# A nanobody against a bacterial DUF465 protein

The target was a bacterial DUF465 domain-containing protein: MEKADEELVARWIDHDPELRRHIEEHQDFERQLEEYNRRAYLTADETVERRRIQKLKLAGRDRIEQILARYRAKEKSV

The starting binder was a nanobody (VHH): EVQLLESGGGLVQPGGSLRLSCAASGFTISLFIMSWVRQAPGKGPEWVSGISQFTGKTYYADSVKGRFTISRDNSKNTLYLQMNSLRAEDTAVYYCARTLSPYTADNIHYRGQGTLVTVSS

The site was mostly helical. It included the target's charged K3, E6, E7 and R11, the nonpolar V9, A10, I13 and I23, and the polar E24 and Q27, with M1 and D14 in loops. The nanobody's CDR1 stretched from E7 to Q27, CDR2 gathered around E6, and CDR3 ran from K3 to D14. Numbering is sequential along each chain and follows no antibody scheme.

All structures and binding outcomes here were predicted computationally, and none was measured. Each mutant was made from the running best, initially the starting design.

## CDR3 and the aromatic contacts

The first mutant was F32Y+R98G+Y103L. In CDR1, F32 had rested against target I13 and D14, while in CDR3, R98 had formed a salt bridge with D14 and Y103 had touched K3 and hydrogen-bonded to E7. Predicted binding was greatly reduced, and no reliable pose emerged. Losing the salt bridge was one plausible cause, though the mutations could not be separated.

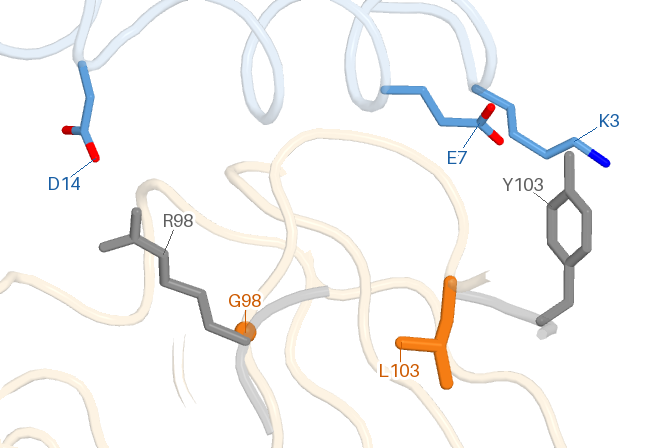
Y103L and R98G are overlaid on the earlier pose, with old side chains gray, new ones orange, and target K3, E7 and D14 blue. Only one of the repeated predictions is pictured each time, with dashes for its possible hydrogen bonds; only those that persist from model to model count as bonds in the text.

F54I+S101Y+Y103G changed CDR2's F54, which had nestled among target M1, E6, V9, I23 and Q27, along with S101, which grazed E7, and Y103, beside K3 and E7. Predicted affinity decreased sharply. Removing two contacting rings may have cost too much packing, or the new tyrosine may have crowded CDR3.

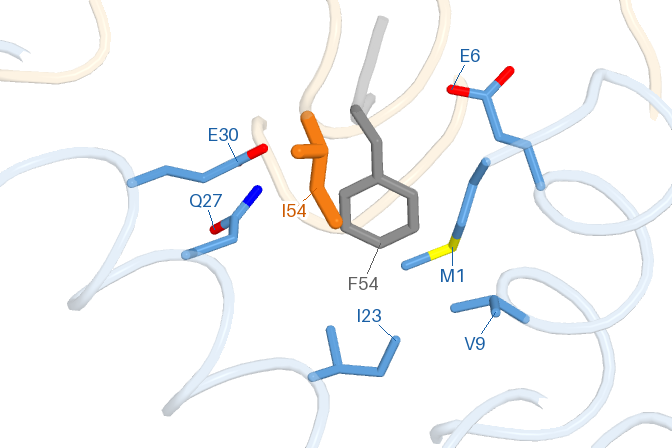
F54I is overlaid on the earlier pose among target M1, E6, V9, I23, Q27 and E30.

Y59F+R98G removed the hydroxyl from CDR2's Y59, which only brushed target K3, and the arginine paired with D14. This mutant was predicted to bind far worse. R98G had now appeared in two setbacks, suggesting that the charge pair mattered, although it was never tested alone.

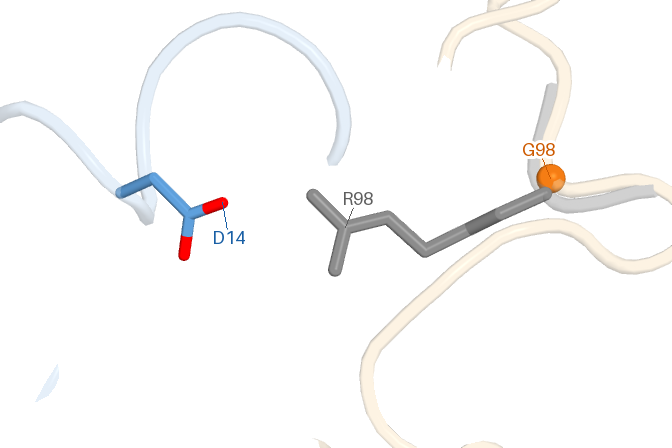
R98G is superimposed on the earlier pose beside target D14.

S101G deleted a small CDR3 side chain that scarcely reached target E7. It was predicted to destabilize the complex severely. So faint a contact did not explain the result, but glycine allows more backbone conformations and may have loosened the loop.

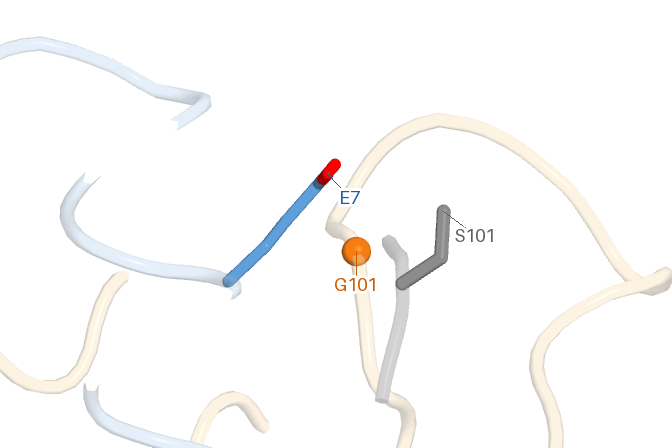
S101G is shown with target E7.

## CDR2 beside target K3 and E6

S52L replaced a CDR2 serine that had hydrogen-bonded to target E6. Predicted binding improved, and the mutant became the running best. L52 gave up that bond but lay against K3 and E6. Binder Q53 gained a backbone hydrogen bond to E6, T55 added packing there, and S101 took over from Y103 in bonding to E7. Lysine and glutamate carry their charges on hydrocarbon stems, and covering those with leucine probably outweighed the lost bond.

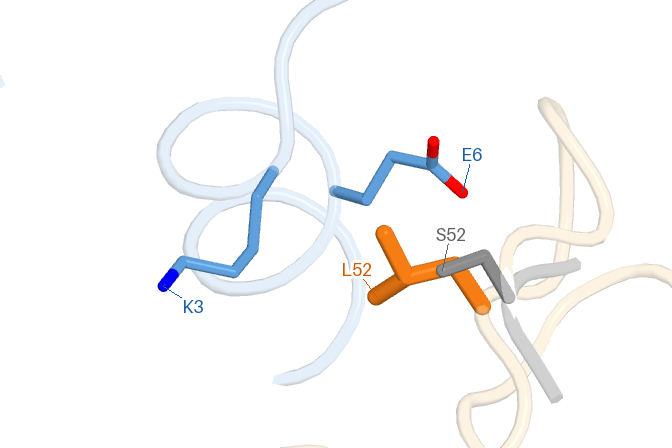
S52L is shown with target K3 and E6.

## The loops along the helical face

With L52 in place, T99A+S101M+Y103V altered CDR3, where T99 had skimmed target A10, S101 had bonded to E7, and Y103 had leaned on K3. Predicted affinity fell steeply, leaving no dependable pose. Methionine could not replace the serine hydroxyl, and valine has less reach than tyrosine, so either might have contributed.

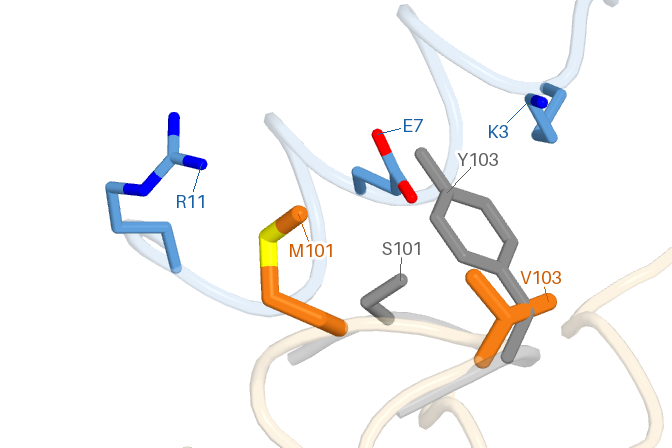
S101M and Y103V are overlaid on the earlier pose near target K3, E7 and R11.

Q53N+K57R made two conservative changes in CDR2. Q53 had packed against target E6 and shared hydrogen bonds with it, including one to its backbone, whereas K57 had no lasting contact. The pair was predicted to bind much worse. Asparagine is one carbon shorter than glutamine and may have fallen short of the target backbone, though an effect of the arginine remained possible.

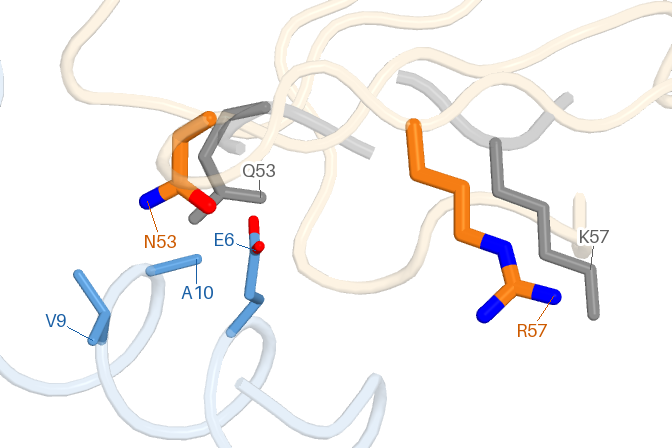
Q53N and K57R appear with target E6, V9 and A10.

I33V+S101G trimmed CDR1's I33, which had sat against target E7 and A10, and removed the serine bonded to E7. Predicted binding was strongly reduced. Because alanine is small, a partner must reach in to touch A10, and valine may have been too short. However, S101G alone had been enough to harm the starting design.

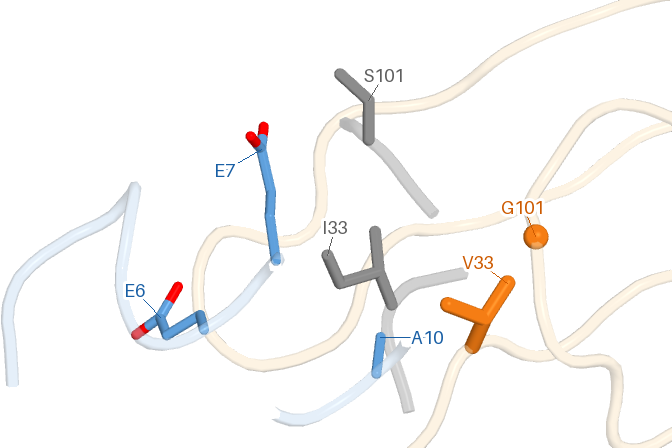
I33V and S101G appear with target E6, E7 and A10.

F32K+Q53N+S101R involved all three loops, at residues contacting target I13 and D14, E6, and E7, respectively. The combination was predicted to destabilize the complex greatly. Placing positive charges near acidic residues was evidently insufficient, perhaps because the long side chains fitted poorly or because Q53N carried its own cost.

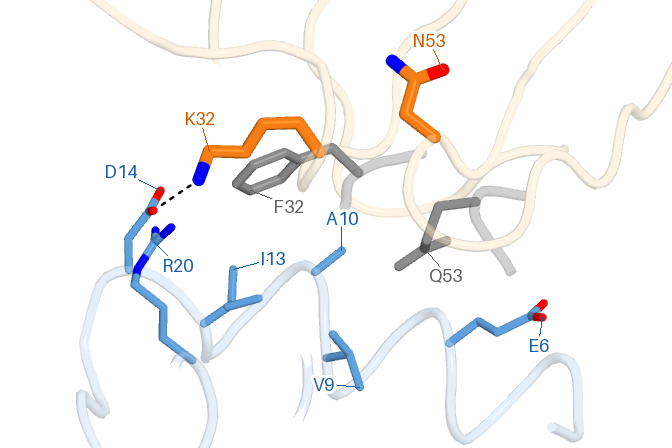
F32K and Q53N are shown with target E6, V9, A10, I13, D14 and R20.

S30T+L31Y+I33Q reworked CDR1. S30 had hydrogen-bonded to target Q27, L31 had met I13, E24 and Q27, and I33 had covered E7 and A10. A large decrease in predicted affinity followed. A bulky ring at 31 or a polar amide at 33 could have disturbed the close fit of the aliphatic residues.

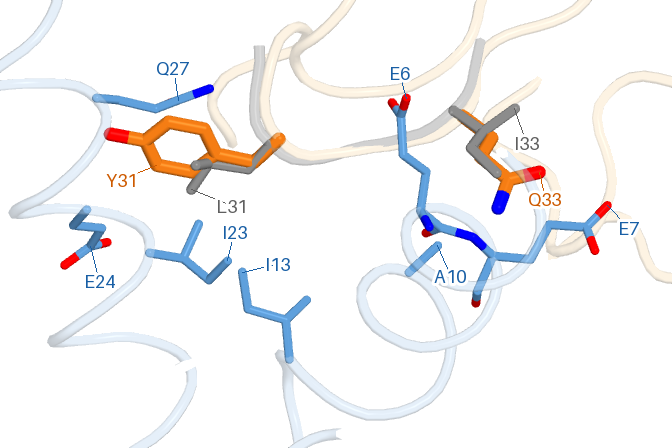
L31Y and I33Q are placed on the earlier pose with target E6, E7, A10, I13, I23, E24 and Q27.

S101G was then tried alone on the L52 design, in which the serine hydrogen-bonded to target E7. Predicted binding was greatly reduced. Since glycine had also hurt when that bond was absent, extra loop flexibility fitted both results better than bond loss alone.

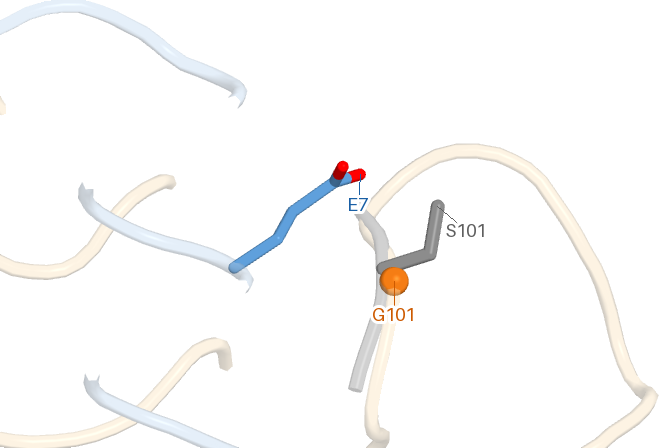
S101G is overlaid on the earlier pose beside target E7.

F54I by itself replaced the ring lying among target M1, E6, V9, I23 and Q27, at a residue whose backbone also bonded to E6. The mutant was predicted to bind far worse, so hydrophobicity alone did not suffice. Isoleucine branches at the beta carbon, next to the backbone, and that shape may have spoiled the approach to E6.

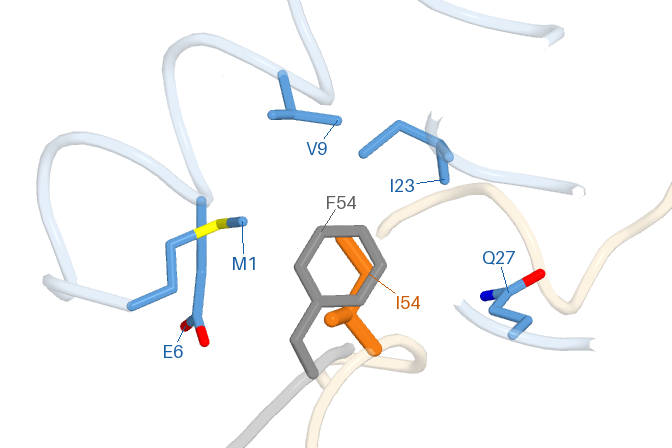
F54I is shown among target M1, E6, V9, I23 and Q27.

## CDR1 facing target I13 and D14

F32Y+I33S+P102N changed the ring beside target I13 and D14, the isoleucine over E7 and A10, and a CDR3 proline touching K3 and E7. Predicted affinity dropped sharply, and the binder could not be placed with confidence. Lost nonpolar packing at 33 was one possible reason among several.

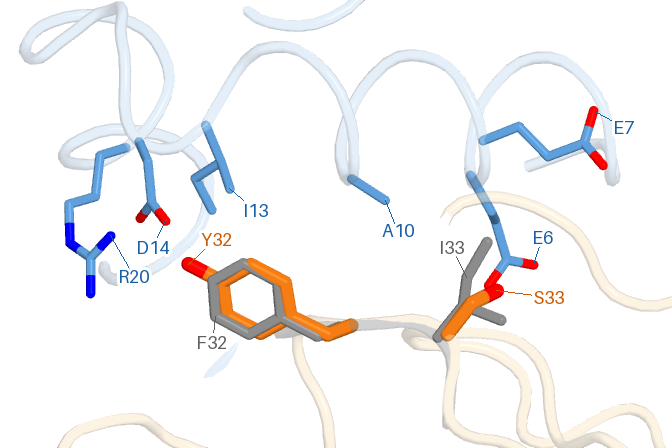
F32Y and I33S are overlaid on the earlier pose with target E6, E7, A10, I13, D14 and R20.

F32Y+T55S paired the same ring substitution with a change at CDR2's T55, which had packed against target E6 and bonded to it through both backbone and side chain. This was predicted to stabilize the complex, and both mutations joined the running best. Y32 kept its packing on I13 and D14 and added hydrogen bonds to target D14 and R20, while S55 retained the E6 bonds without the packing. Binder Y103 regained its bond to E7, and L31 lost touch with E24. Tyrosine plausibly suited a nonpolar patch bordered by charges, implying that the earlier F32Y mutants suffered from their other mutations, but its contribution was not isolated.

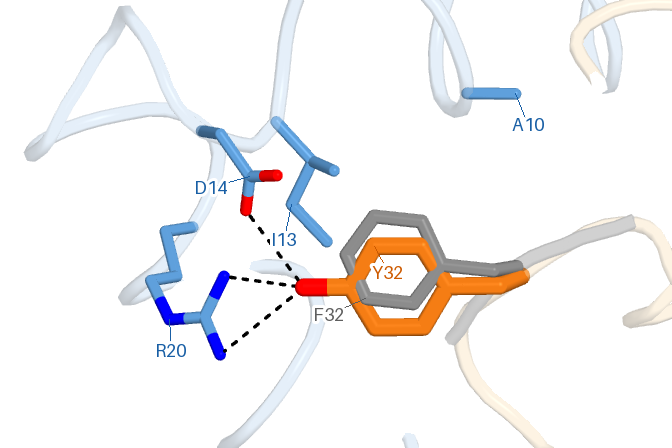
F32Y is shown with target A10, I13, D14 and R20.

L31I+Y32G+S55T reshaped the leucine against target I13 and Q27, removed the tyrosine contacting I13, D14 and R20, and restored threonine beside E6. Predicted binding was much reduced. Threonine had been tolerated before, so the missing ring or the altered branching at 31 seemed the likelier cause.

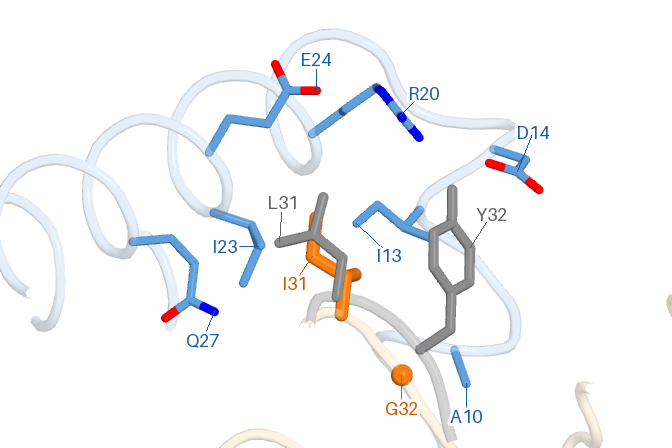
L31I and Y32G are superimposed on the earlier pose with target A10, I13, D14, R20, I23, E24 and Q27.

## Contacts around target E6, E7 and D14

F54L+P102I+N107S replaced the phenylalanine among target M1, E6, V9, I23 and Q27, the proline now touching only E7, and a CDR3 asparagine with no persistent contact. Predicted affinity increased, and all three were carried forward. L54 touched M1, E6 and I23 and kept its backbone bond to E6, while I102 met K3 and made a backbone hydrogen bond to E7. Binder L31 shifted from I13 to I23 and E24, and Q53 gained a backbone bond to Q27. Meanwhile, S101 lost its E7 bond and Y103 its K3 packing.

Unlike proline, isoleucine has a backbone NH to donate, which may explain the new bond at 102. Leucine, like phenylalanine, is unbranched at the beta carbon, a possible reason it was accepted at 54 where isoleucine was not. No single mutation could be credited.

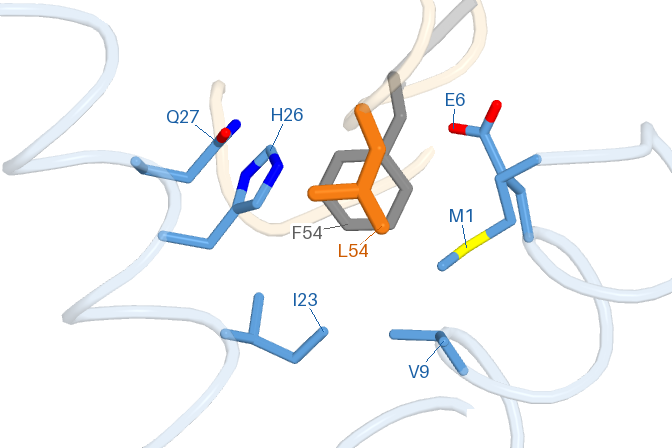
F54L is shown among target M1, E6, V9, I23, H26 and Q27.

Y32V+Q53W+I102E altered the tyrosine at target I13, D14 and R20, the glutamine bonded to E6 and Q27, and the isoleucine at K3 and E7. The mutant was predicted to bind much worse. Each change offered a possible cause: valine lacked the hydroxyl, tryptophan added bulk, and glutamate brought negative charge near E7.

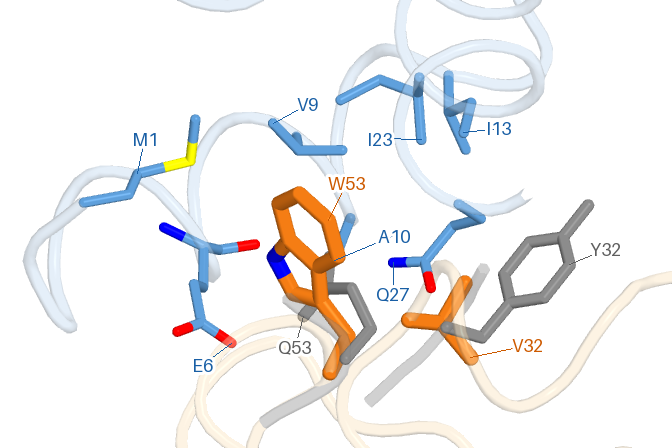
Q53W and Y32V appear with target M1, E6, V9, A10, I13, I23 and Q27.

Y32E changed only the ring that covered target I13 and bonded to D14 and R20. It was predicted to destabilize the complex severely. Glutamate could in principle have paired with R20, but lost aromatic packing and repulsion from D14 probably dominated.

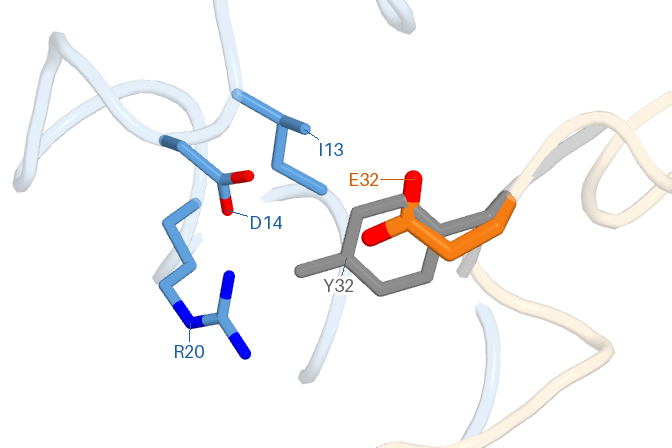
Y32E is overlaid on the earlier pose beside target I13, D14 and R20.

## The rim of the interface

T28S+T99A+H109Q changed peripheral residues. Neither T28 in CDR1 nor H109 in CDR3 had a consistent partner, and T99 only grazed target A10. Predicted binding improved, making this the running best. S28 remained out of contact, A99 still skimmed A10, Q109 brushed D14, and S101 gained packing against E7. These small differences did not clearly explain the gain.

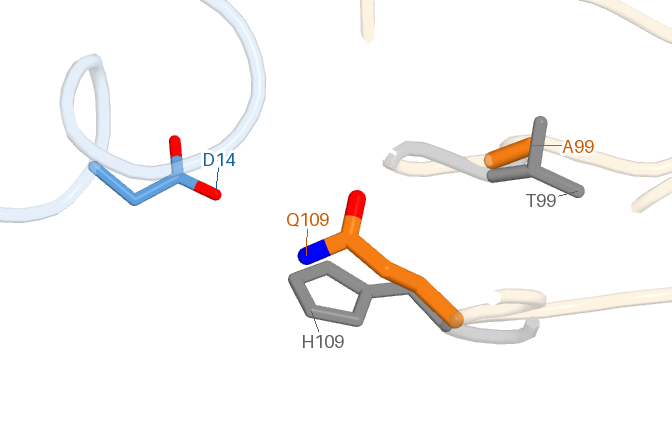
T99A and H109Q are shown with target D14.

## The whole interface

The best design overall carried T28S+F32Y+S52L+F54L+T55S+T99A+P102I+N107S+H109Q. It was predicted to bind far better than the starting design, with a confidently modelled interface in which L54 also reached target H26 and Q27, and binder Y59 rested on K3.

Its sequence was: EVQLLESGGGLVQPGGSLRLSCAASGFSISLYIMSWVRQAPGKGPEWVSGILQLSGKTYYADSVKGRFTISRDNSKNTLYLQMNSLRAEDTAVYYCARALSIYTADSIQYRGQGTLVTVSS

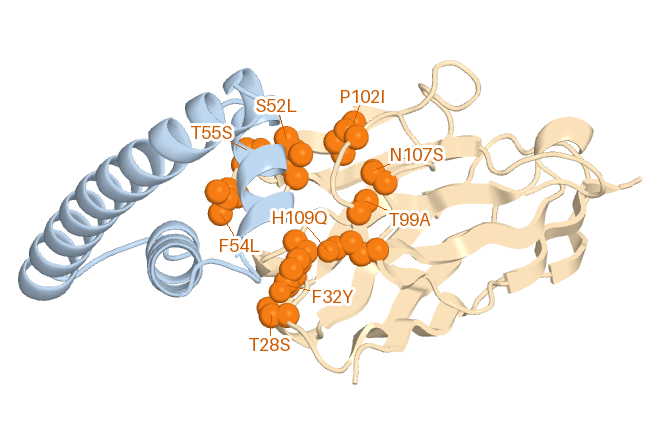
The whole complex is shown with the target pale blue, the binder pale orange, and side chains that differ from the start as orange spheres.

The predictions favored a binder that combined nonpolar packing along the helices with well-placed polar bonds. Around target E6, that meant leucine at binder position 52, glutamine at 53, leucine or phenylalanine at 54, and a small hydroxyl residue at 55. Around target I13, D14 and R20, it meant tyrosine at 32, with R98 supplying the salt bridge. Binder L31, I33 and L100 covered the helical surface, S30 bonded to Q27 through its backbone, and S101 and the backbone of I102 engaged E7.

The clearest things to avoid, each predicted to be harmful alone, were glutamate at 32, isoleucine at 54 and glycine at 101. Removing R98, replacing Q53, or making position 33 smaller or polar was also disfavored, though only ever in combination with other mutations.